Substitutions in a minibinder against a Bacteroides AbrB/MazE/SpoVT family protein

The target is an AbrB/MazE/SpoVT family DNA-binding domain-containing protein from Bacteroides.

Target sequence: MQSILGNTRKADITFYASGRIDISARVAKHLQLSRGDVLDIMIDQDEFYLYVRLRSPNGRHEAMVFPTNKAGNHFRTSSSRLCTAILQECKATAKARLCVGEPTENEYGKLLPIITKYLL

Starting binder sequence: GLSPEARERLRRLIRDFELMMGAMTGFYYDLRAFIAKEREAVRAAREAGESPERIAELEERLQDDEDAFAENIEDVRDYIAEFRRELRAQ

Structure prediction before any mutation:
Amino acid sequence: MQSILGNTRKADITFYASGRIDISARVAKHLQLSRGDVLDIMIDQDEFYLYVRLRSPNGRHEAMVFPTNKAGNHFRTSSSRLCTAILQECKATAKARLCVGEPTENEYGKLLPIITKYLL
Amino acid sequence: GLSPEARERLRRLIRDFELMMGAMTGFYYDLRAFIAKEREAVRAAREAGESPERIAELEERLQDDEDAFAENIEDVRDYIAEFRRELRAQ
Repeated sequence: MQSILGNTRKADITFYASGRIDISARVAKHLQLSRGDVLDIMIDQDEFYLYVRLRSPNGRHEAMVFPTNKAGNHFRTSSSRLCTAILQECKATAKARLCVGEPTENEYGKLLPIITKYLL
Repeated sequence: GLSPEARERLRRLIRDFELMMGAMTGFYYDLRAFIAKEREAVRAAREAGESPERIAELEERLQDDEDAFAENIEDVRDYIAEFRRELRAQ
């Protein structure tokens, strides 16, 4: 069974087979993202957590974000490794449009759980 | 003579520009290479007579990435304009 309109809910974050990662304003706000920040994903007991690994470091890094709108609150980055891990966990081939949960905090700062069980 | 503070601000501005241009350029080249592979996959699927549903799936992936490619070009233009504004303000 499939709706004619499909899924119209906006993704919090989208991972593509190409290594492209699209980051919504909601995720950017939770993580307080600025251009040049470097993302990573921490895996703990099969749970995936998005977090900022480096705040605007010197030098170029995989998963360094850049803004994609004039307001500066939507971001994009590239990481073949992060996309491969997420797509594999979601059993998806082309892309995974995902929601995030409420942030938690530990010694690494804010951790944002990625809801990998339900594709949008 | 710029003050030490003004020299540091300028140095940081230039470094930030180089980092962002590098990130956007890397994204551009990685995506361009992947799009070339996606175009070949569509062509090969058509030649092999794969199902219309499979071909449509591959075409959707390709279109999404082509859209992101065009968006990245606009992002680069906007960032260069922002840098020029900030440089003039120094």

Every structure and binding effect described here is a computational prediction, not a measurement.

The first variant, Ala6Gly/Asp30Asn/Arg61Asp, is predicted to leave binding about the same. In binder helix 1, Asn30 forms a hydrogen bond to target Ser78, while position 6 makes no lasting contact. In helix 2, the short Asp61 loses arginine's hydrogen bond to target Thr93 and most of its packing against Ala94. Gain and loss may cancel, and the starting design remains the current lead.

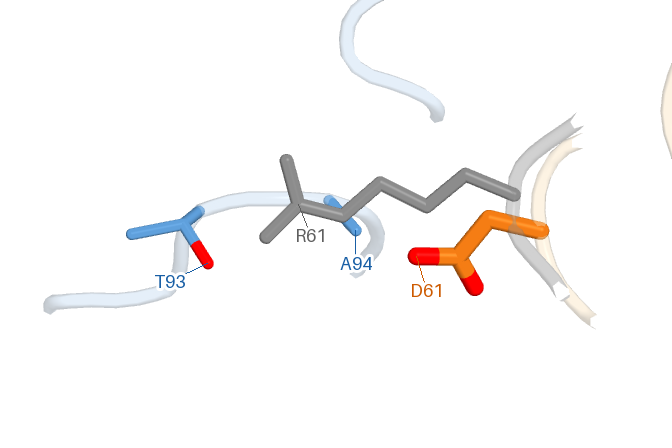
Arg61Asp beside target Thr93 and Ala94, with the old side chain gray, the new one orange and target residues blue. Only one of the repeated predictions is pictured each time, with dashes for its possible hydrogen bonds; only those that persist from model to model count as bonds in the text.

Asp30Asn/Glu57Gln/Arg61Asp is predicted to improve binding and becomes the current lead. Asn30 only grazes target Ser78 here, Gln57 loses a faint contact with target Thr93, and Asp61 again gives up the arginine's interactions. Comparison with the first variant points to Glu57Gln or to keeping Ala6, but the contacts do not explain the gain.

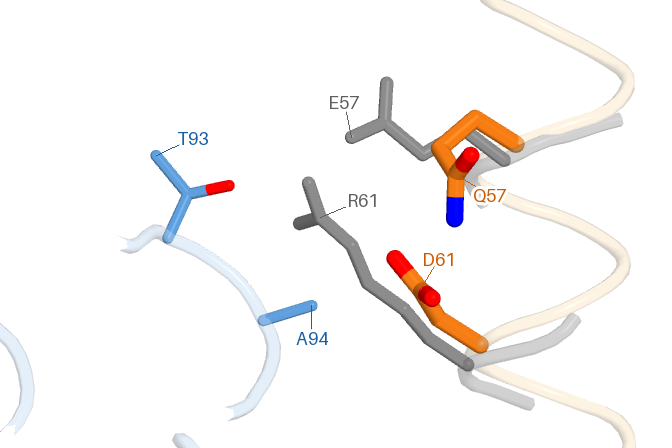
Arg61Asp and Glu57Gln with target Thr93 and Ala94.

Adding Ala6Gly/Leu19Asn improves predicted binding, and both substitutions are carried forward. Binder Leu19 rested against target Gly59, whereas Asn19 hydrogen bonds to the target backbone at Pro57 and packs against Met64. Binder Arg15 gains a bond to the backbone of target Ser56, and binder Ala23 settles onto Met64. An amide plausibly suits this exposed backbone, though its effect is not separated from that of the noncontacting Gly6.

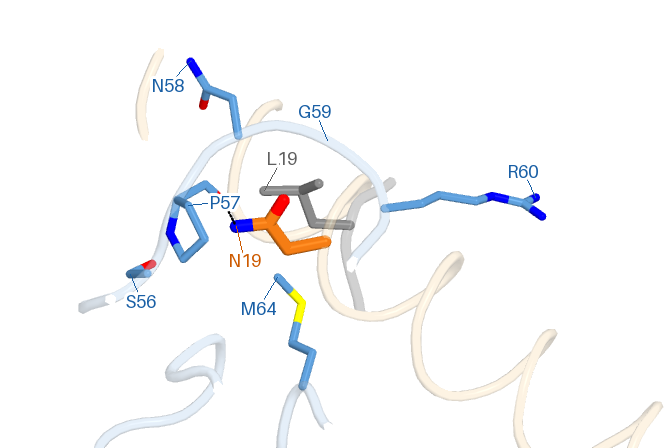
Leu19Asn beside target Ser56 to Arg60 and Met64.

Ala23Gly/Glu71Lys is predicted to impair binding severely, leaving no reliable bound model. Glycine removes the methyl group that met target Met64 and may loosen helix 1. Lysine puts a positive charge where binder Glu71 paired with target Arg76. Either could be responsible.

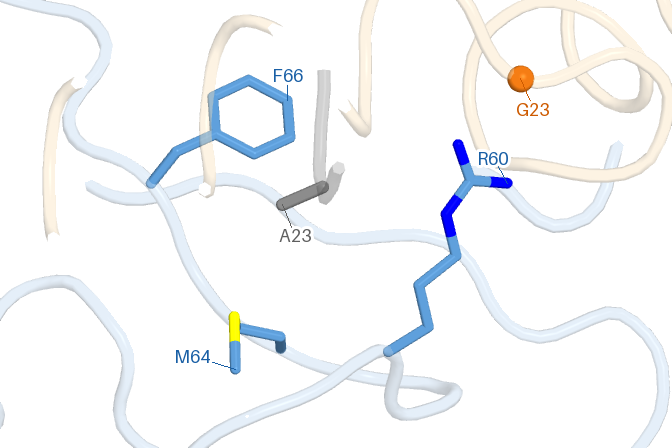
Ala23Gly overlaid on the earlier pose, with target Arg60, Met64 and Phe66.

With Met24Gln/Asn30Asp, predicted binding is also greatly impaired, and the binder cannot be placed with confidence. In the current lead, Met24 lies against target Phe66 and Asn30 hydrogen bonds to target Ser78. Since the starting design accommodated Asp30, the likelier cause is a polar glutamine against the aromatic ring.

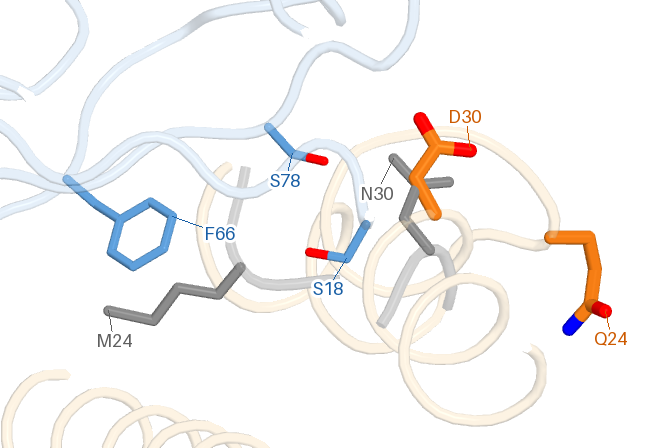
Met24Gln and Asn30Asp overlaid on the earlier pose, with target Ser18, Phe66 and Ser78.

Phe27Trp/Asp61Glu/Asp65Glu is predicted to impair binding sharply, with no dependable complex. Binder Phe27 fits among target Arg20, Phe66 and Arg76, where tryptophan may be too large. The glutamates preserve charge, but extra length could disturb the salt bridge from binder Asp65 to target Arg20. Position 61 had little contact to lose.

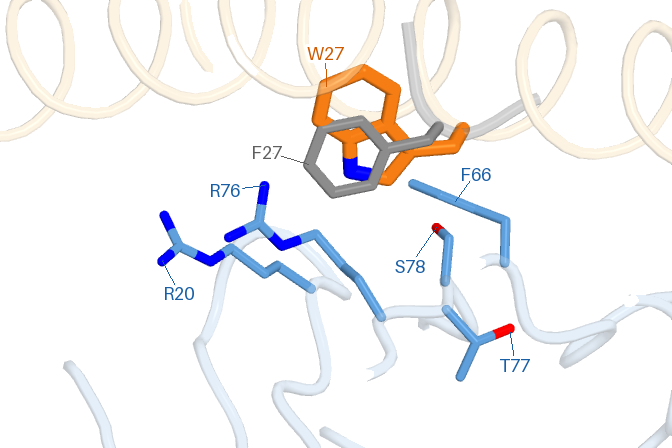
Phe27Trp among target Arg20, Phe66 and Arg76.

Asn19Ile/Met20Glu makes little difference to predicted binding and is not kept. Ile19 retains packing against target Met64 and makes a backbone hydrogen bond with target His61. Glu20 gives up target Phe66 but forms a salt bridge with target Arg35. Elsewhere, binder Glu74 pairs with target Lys70 while binder Arg15 and Asn30 lose hydrogen bonds, suggesting an even exchange.

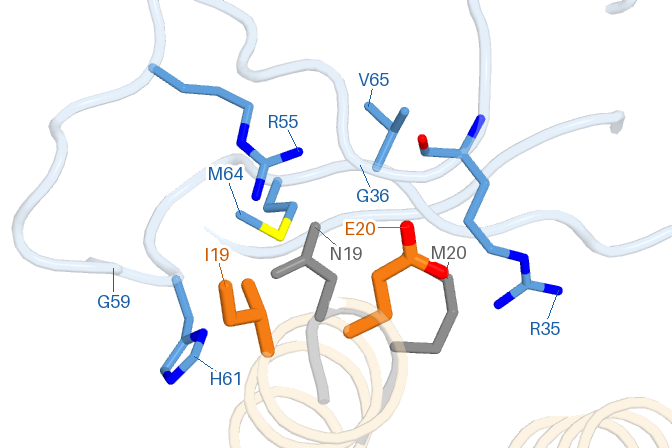
Met20Glu and Asn19Ile with target Arg35, His61 and Met64.

Asn19Ile/Ala23Tyr/Asn30Asp is expected to impair binding heavily and yields no trustworthy placement. Ile19 and Asp30 have each been tolerated in other combinations. Suspicion therefore falls on Tyr23, which puts a large ring where a methyl group met target Met64.

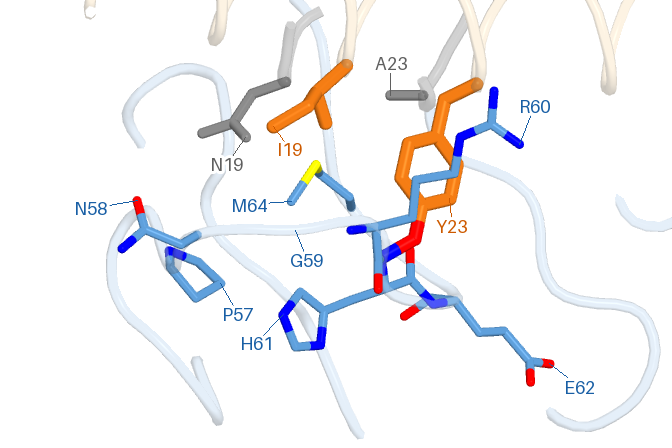
Ala23Tyr and Asn19Ile near target Pro57 to Glu62 and Met64.

For Phe27Trp/Asn72Gln, the prediction is much impaired binding, without a clear bound arrangement. Binder Asn72 only brushed target Phe66, whereas Phe27 packed against it and two target arginines. A second poor result with Trp27 strengthens the inference that its ring does not fit, although neither variant isolates it.

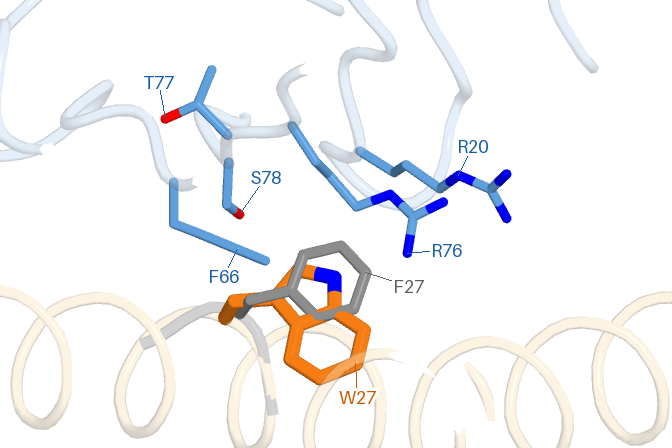
Phe27Trp with target Arg20, Phe66 and Arg76 to Ser78.

Leu31Arg/Phe34Val/Asp65Leu is predicted to impair binding drastically, and no convincing complex emerges. Valine probably cannot cover target loop residues Ala17 and Ser18 as binder Phe34 did, and leucine cannot replace the salt bridge to target Arg20. Arg31, replacing a leucine that skimmed target Ser18, also brings positive charge toward a basic surface.

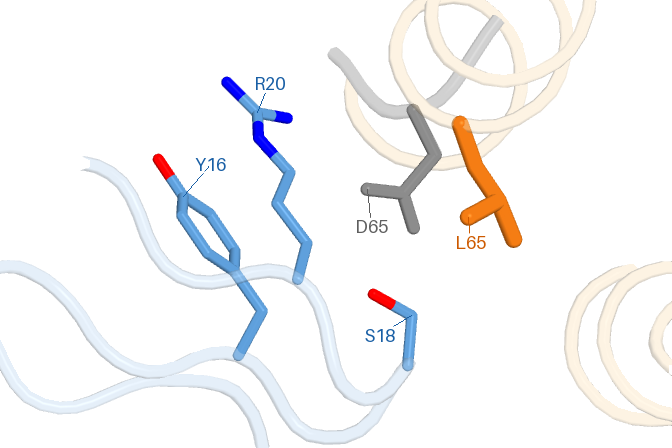
Asp65Leu overlaid on the earlier pose, with target Tyr16, Ser18 and Arg20.

Glu18Arg/Phe69Leu is predicted to improve binding, and this variant becomes the current lead. Neither position contacts the target steadily, before or after. Elsewhere, binder Phe27 reaches target Thr77, and target Lys70 gains packing from binder Glu71 and a salt bridge from binder Glu74. Binder Arg15 loses its bonds to target Ser56 and Asn58. The benefit appears indirect, perhaps through an adjustment in how the helices sit.

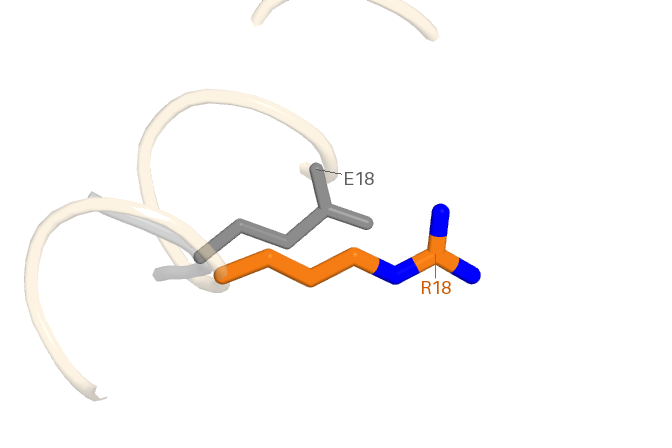
Glu18Arg, with no target residue near enough to draw.

Predicted binding is essentially unchanged by Glu71Lys/Glu74Phe/Tyr79Leu, which is not adopted. The salt bridges from binder positions 71 and 74 to target Arg76 and Lys70 disappear, and Leu79 scarcely reaches target Arg35. In possible compensation, Lys71 hydrogen bonds to the backbone of target Thr68, and binder Asp16 pairs with Arg35. Lys71 is thus tolerable here, hinting that Gly23 mattered in the earlier Ala23Gly/Glu71Lys result.

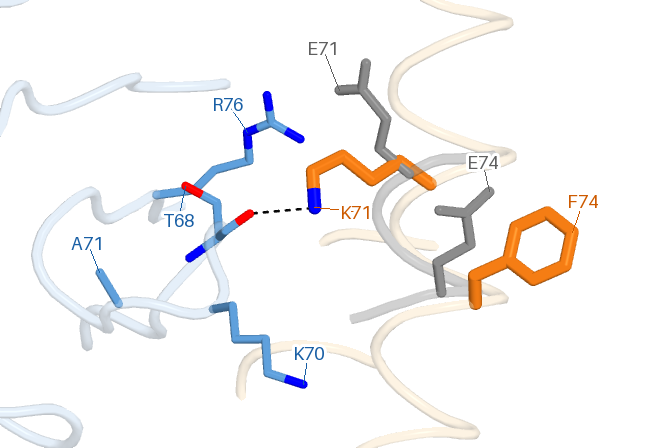
Glu71Lys and Glu74Phe with target Thr68, Lys70 and Arg76.

Asn19Leu/Asp75Asn is likewise neutral for predicted binding, so the current lead stands. Leu19 packs against target Gly59 and Met64, where Asn19 had come to make only light contact. Asn75 stays against target Thr68 but loses the hydrogen bond to it and the salt bridge to target Lys70. New bonds from binder Asp61 to target Lys95 and binder Asp64 to target Tyr16 may offset this.

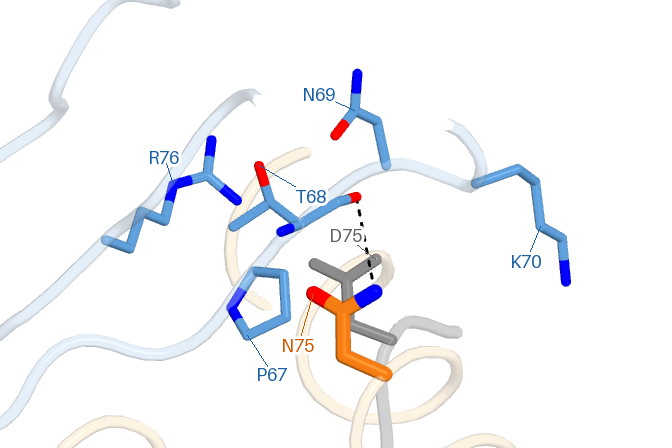
Asp75Asn beside target Pro67 to Lys70 and Arg76.

Phe27His/Leu31Asn/Glu71Ser strongly impairs modelled binding and shifts the binder on the target. His27 keeps contact with target Phe66 and Arg76 but loses Arg20 and Thr77. Asn31 hydrogen bonds to target Arg76, while Ser71 trades the salt bridge with that residue for a bond to the backbone of target Lys70. Binder Ala23 also leaves target Met64. The new polar contacts apparently cannot replace the original packing.

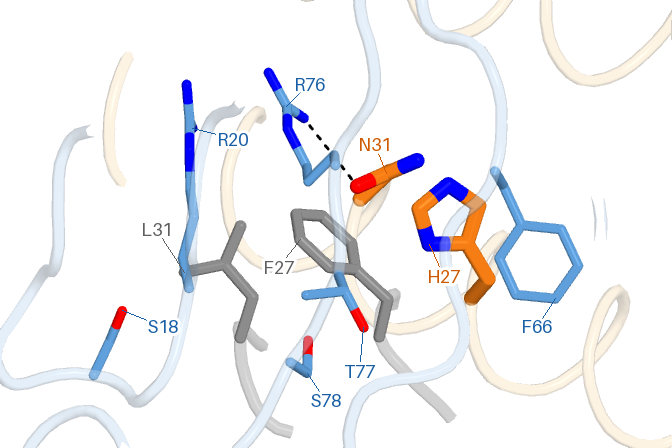
Phe27His and Leu31Asn with target Ser18, Arg20, Phe66 and Arg76.

Met24Tyr/Glu71Tyr/Asp75Gln is predicted to impair binding severely, leaving the binder's position uncertain. It removes the acids that paired with target Arg76 and Lys70, and replaces the flexible methionine against target Phe66 with a rigid ring. Positions 71 and 75 have each lost their negative charge without harm, so crowding at 24 or the combined loss may be the cause.

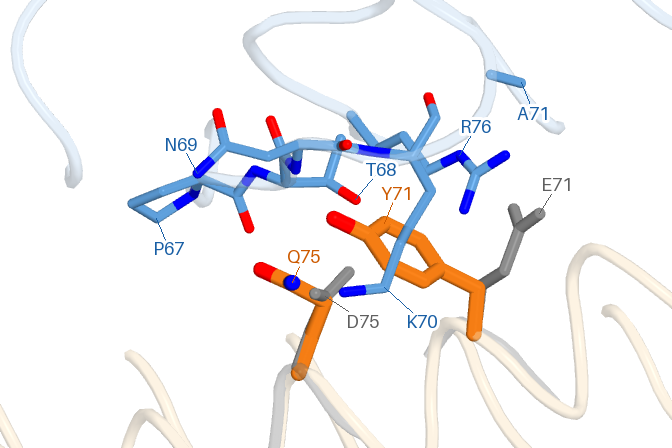
Glu71Tyr and Asp75Gln overlaid on the earlier pose, with target Thr68, Lys70 and Arg76.

A large impairment of binding is predicted for Phe27Asn/Glu86Gln, again without a reliable complex. Binder Glu86 had no lasting target contact. The probable cause is Asn27, too small and polar to fill the space among target Arg20, Phe66, Arg76 and Thr77.

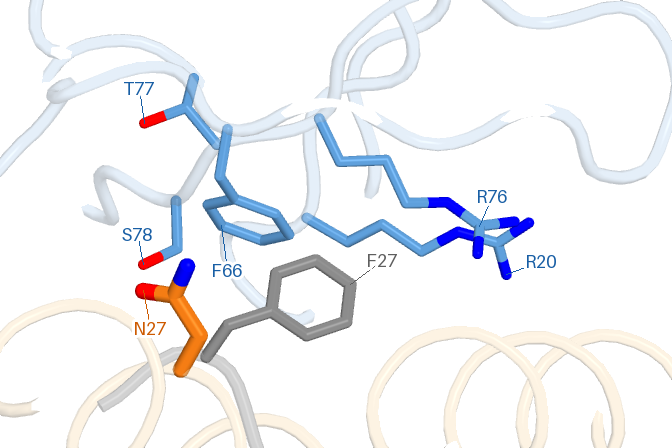
Phe27Asn overlaid on the earlier pose, with target Arg20, Phe66, Arg76 and Thr77.

Ala23Tyr/Tyr79Asp is predicted to impair binding greatly. Tyr23 extends the packing from target Met64 to Arg60 and Phe66 and makes new hydrogen bonds, while Asp79 replaces packing against target Arg35 with a salt bridge. However, binder Glu71 and Glu74 lose target Lys70, and binder Glu82 loses Arg35. The tyrosine may wedge helix 2 out of position, so richer local contacts need not mean a better interface.

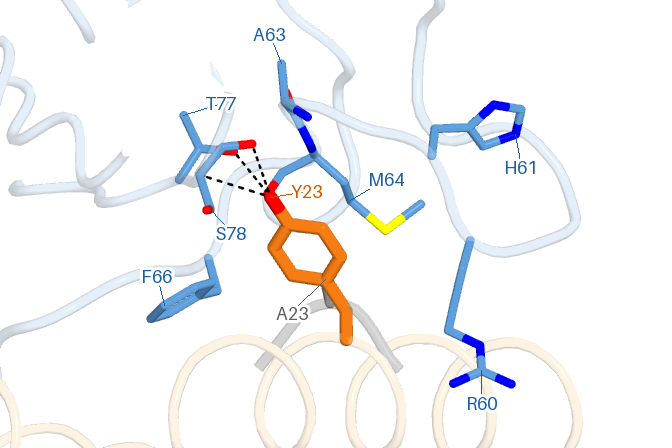
Ala23Tyr among target Arg60, Met64, Phe66, Thr77 and Ser78.

The best design overall is the current lead, carrying Ala6Gly/Glu18Arg/Leu19Asn/Asp30Asn/Glu57Gln/Arg61Asp/Phe69Leu. It is predicted to bind far better than the starting design, with a confidently modelled interface.

Final binder sequence: GLSPEGRERLRRLIRDFRNMMGAMTGFYYNLRAFIAKEREAVRAAREAGESPERIAQLEEDLQDDEDALAENIEDVRDYIAEFRRELRAQ

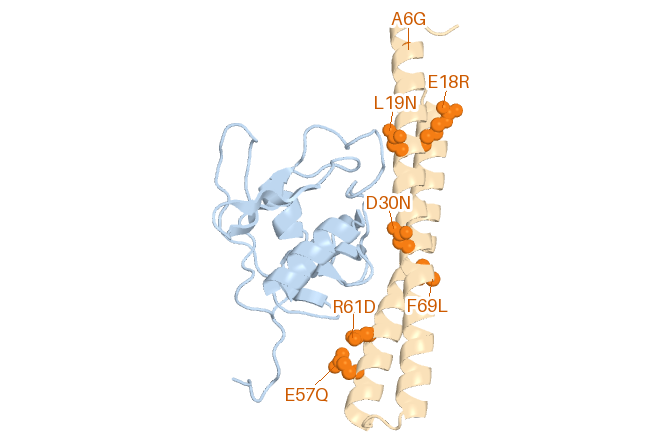
The final complex, with the target pale blue, the binder pale orange and side chains that differ from the start as orange spheres.

The predictions favor a binder with a closely fitted hydrophobic face on helix 1. Phe27 sits among target Arg20, Phe66, Arg76 and Thr77. Binder Met20, Ala23 and Met24 cover target Met64 and Phe66, and binder Phe34 covers target Ala17 and Ser18. Position 19 is more permissive, accepting asparagine, leucine or isoleucine, the last alongside Glu20.

On helix 2, they favor acids facing the target's basic residues: Asp64 and Asp65 for target Arg20, Glu71 for target Arg76, Glu74 and Asp75 for target Lys70, and Glu82 for target Arg35. The acids at 71, 74 and 75 appear replaceable when other contacts compensate.

The predicted gains come from substitutions at the edge of the interface or away from it, with the hydrophobic face intact. The changes to avoid, each inferred from combined substitutions, are larger or more polar residues at 27, glycine or tyrosine at 23, glutamine or tyrosine at 24, and the joint loss of Leu31, Phe34 and Asp65.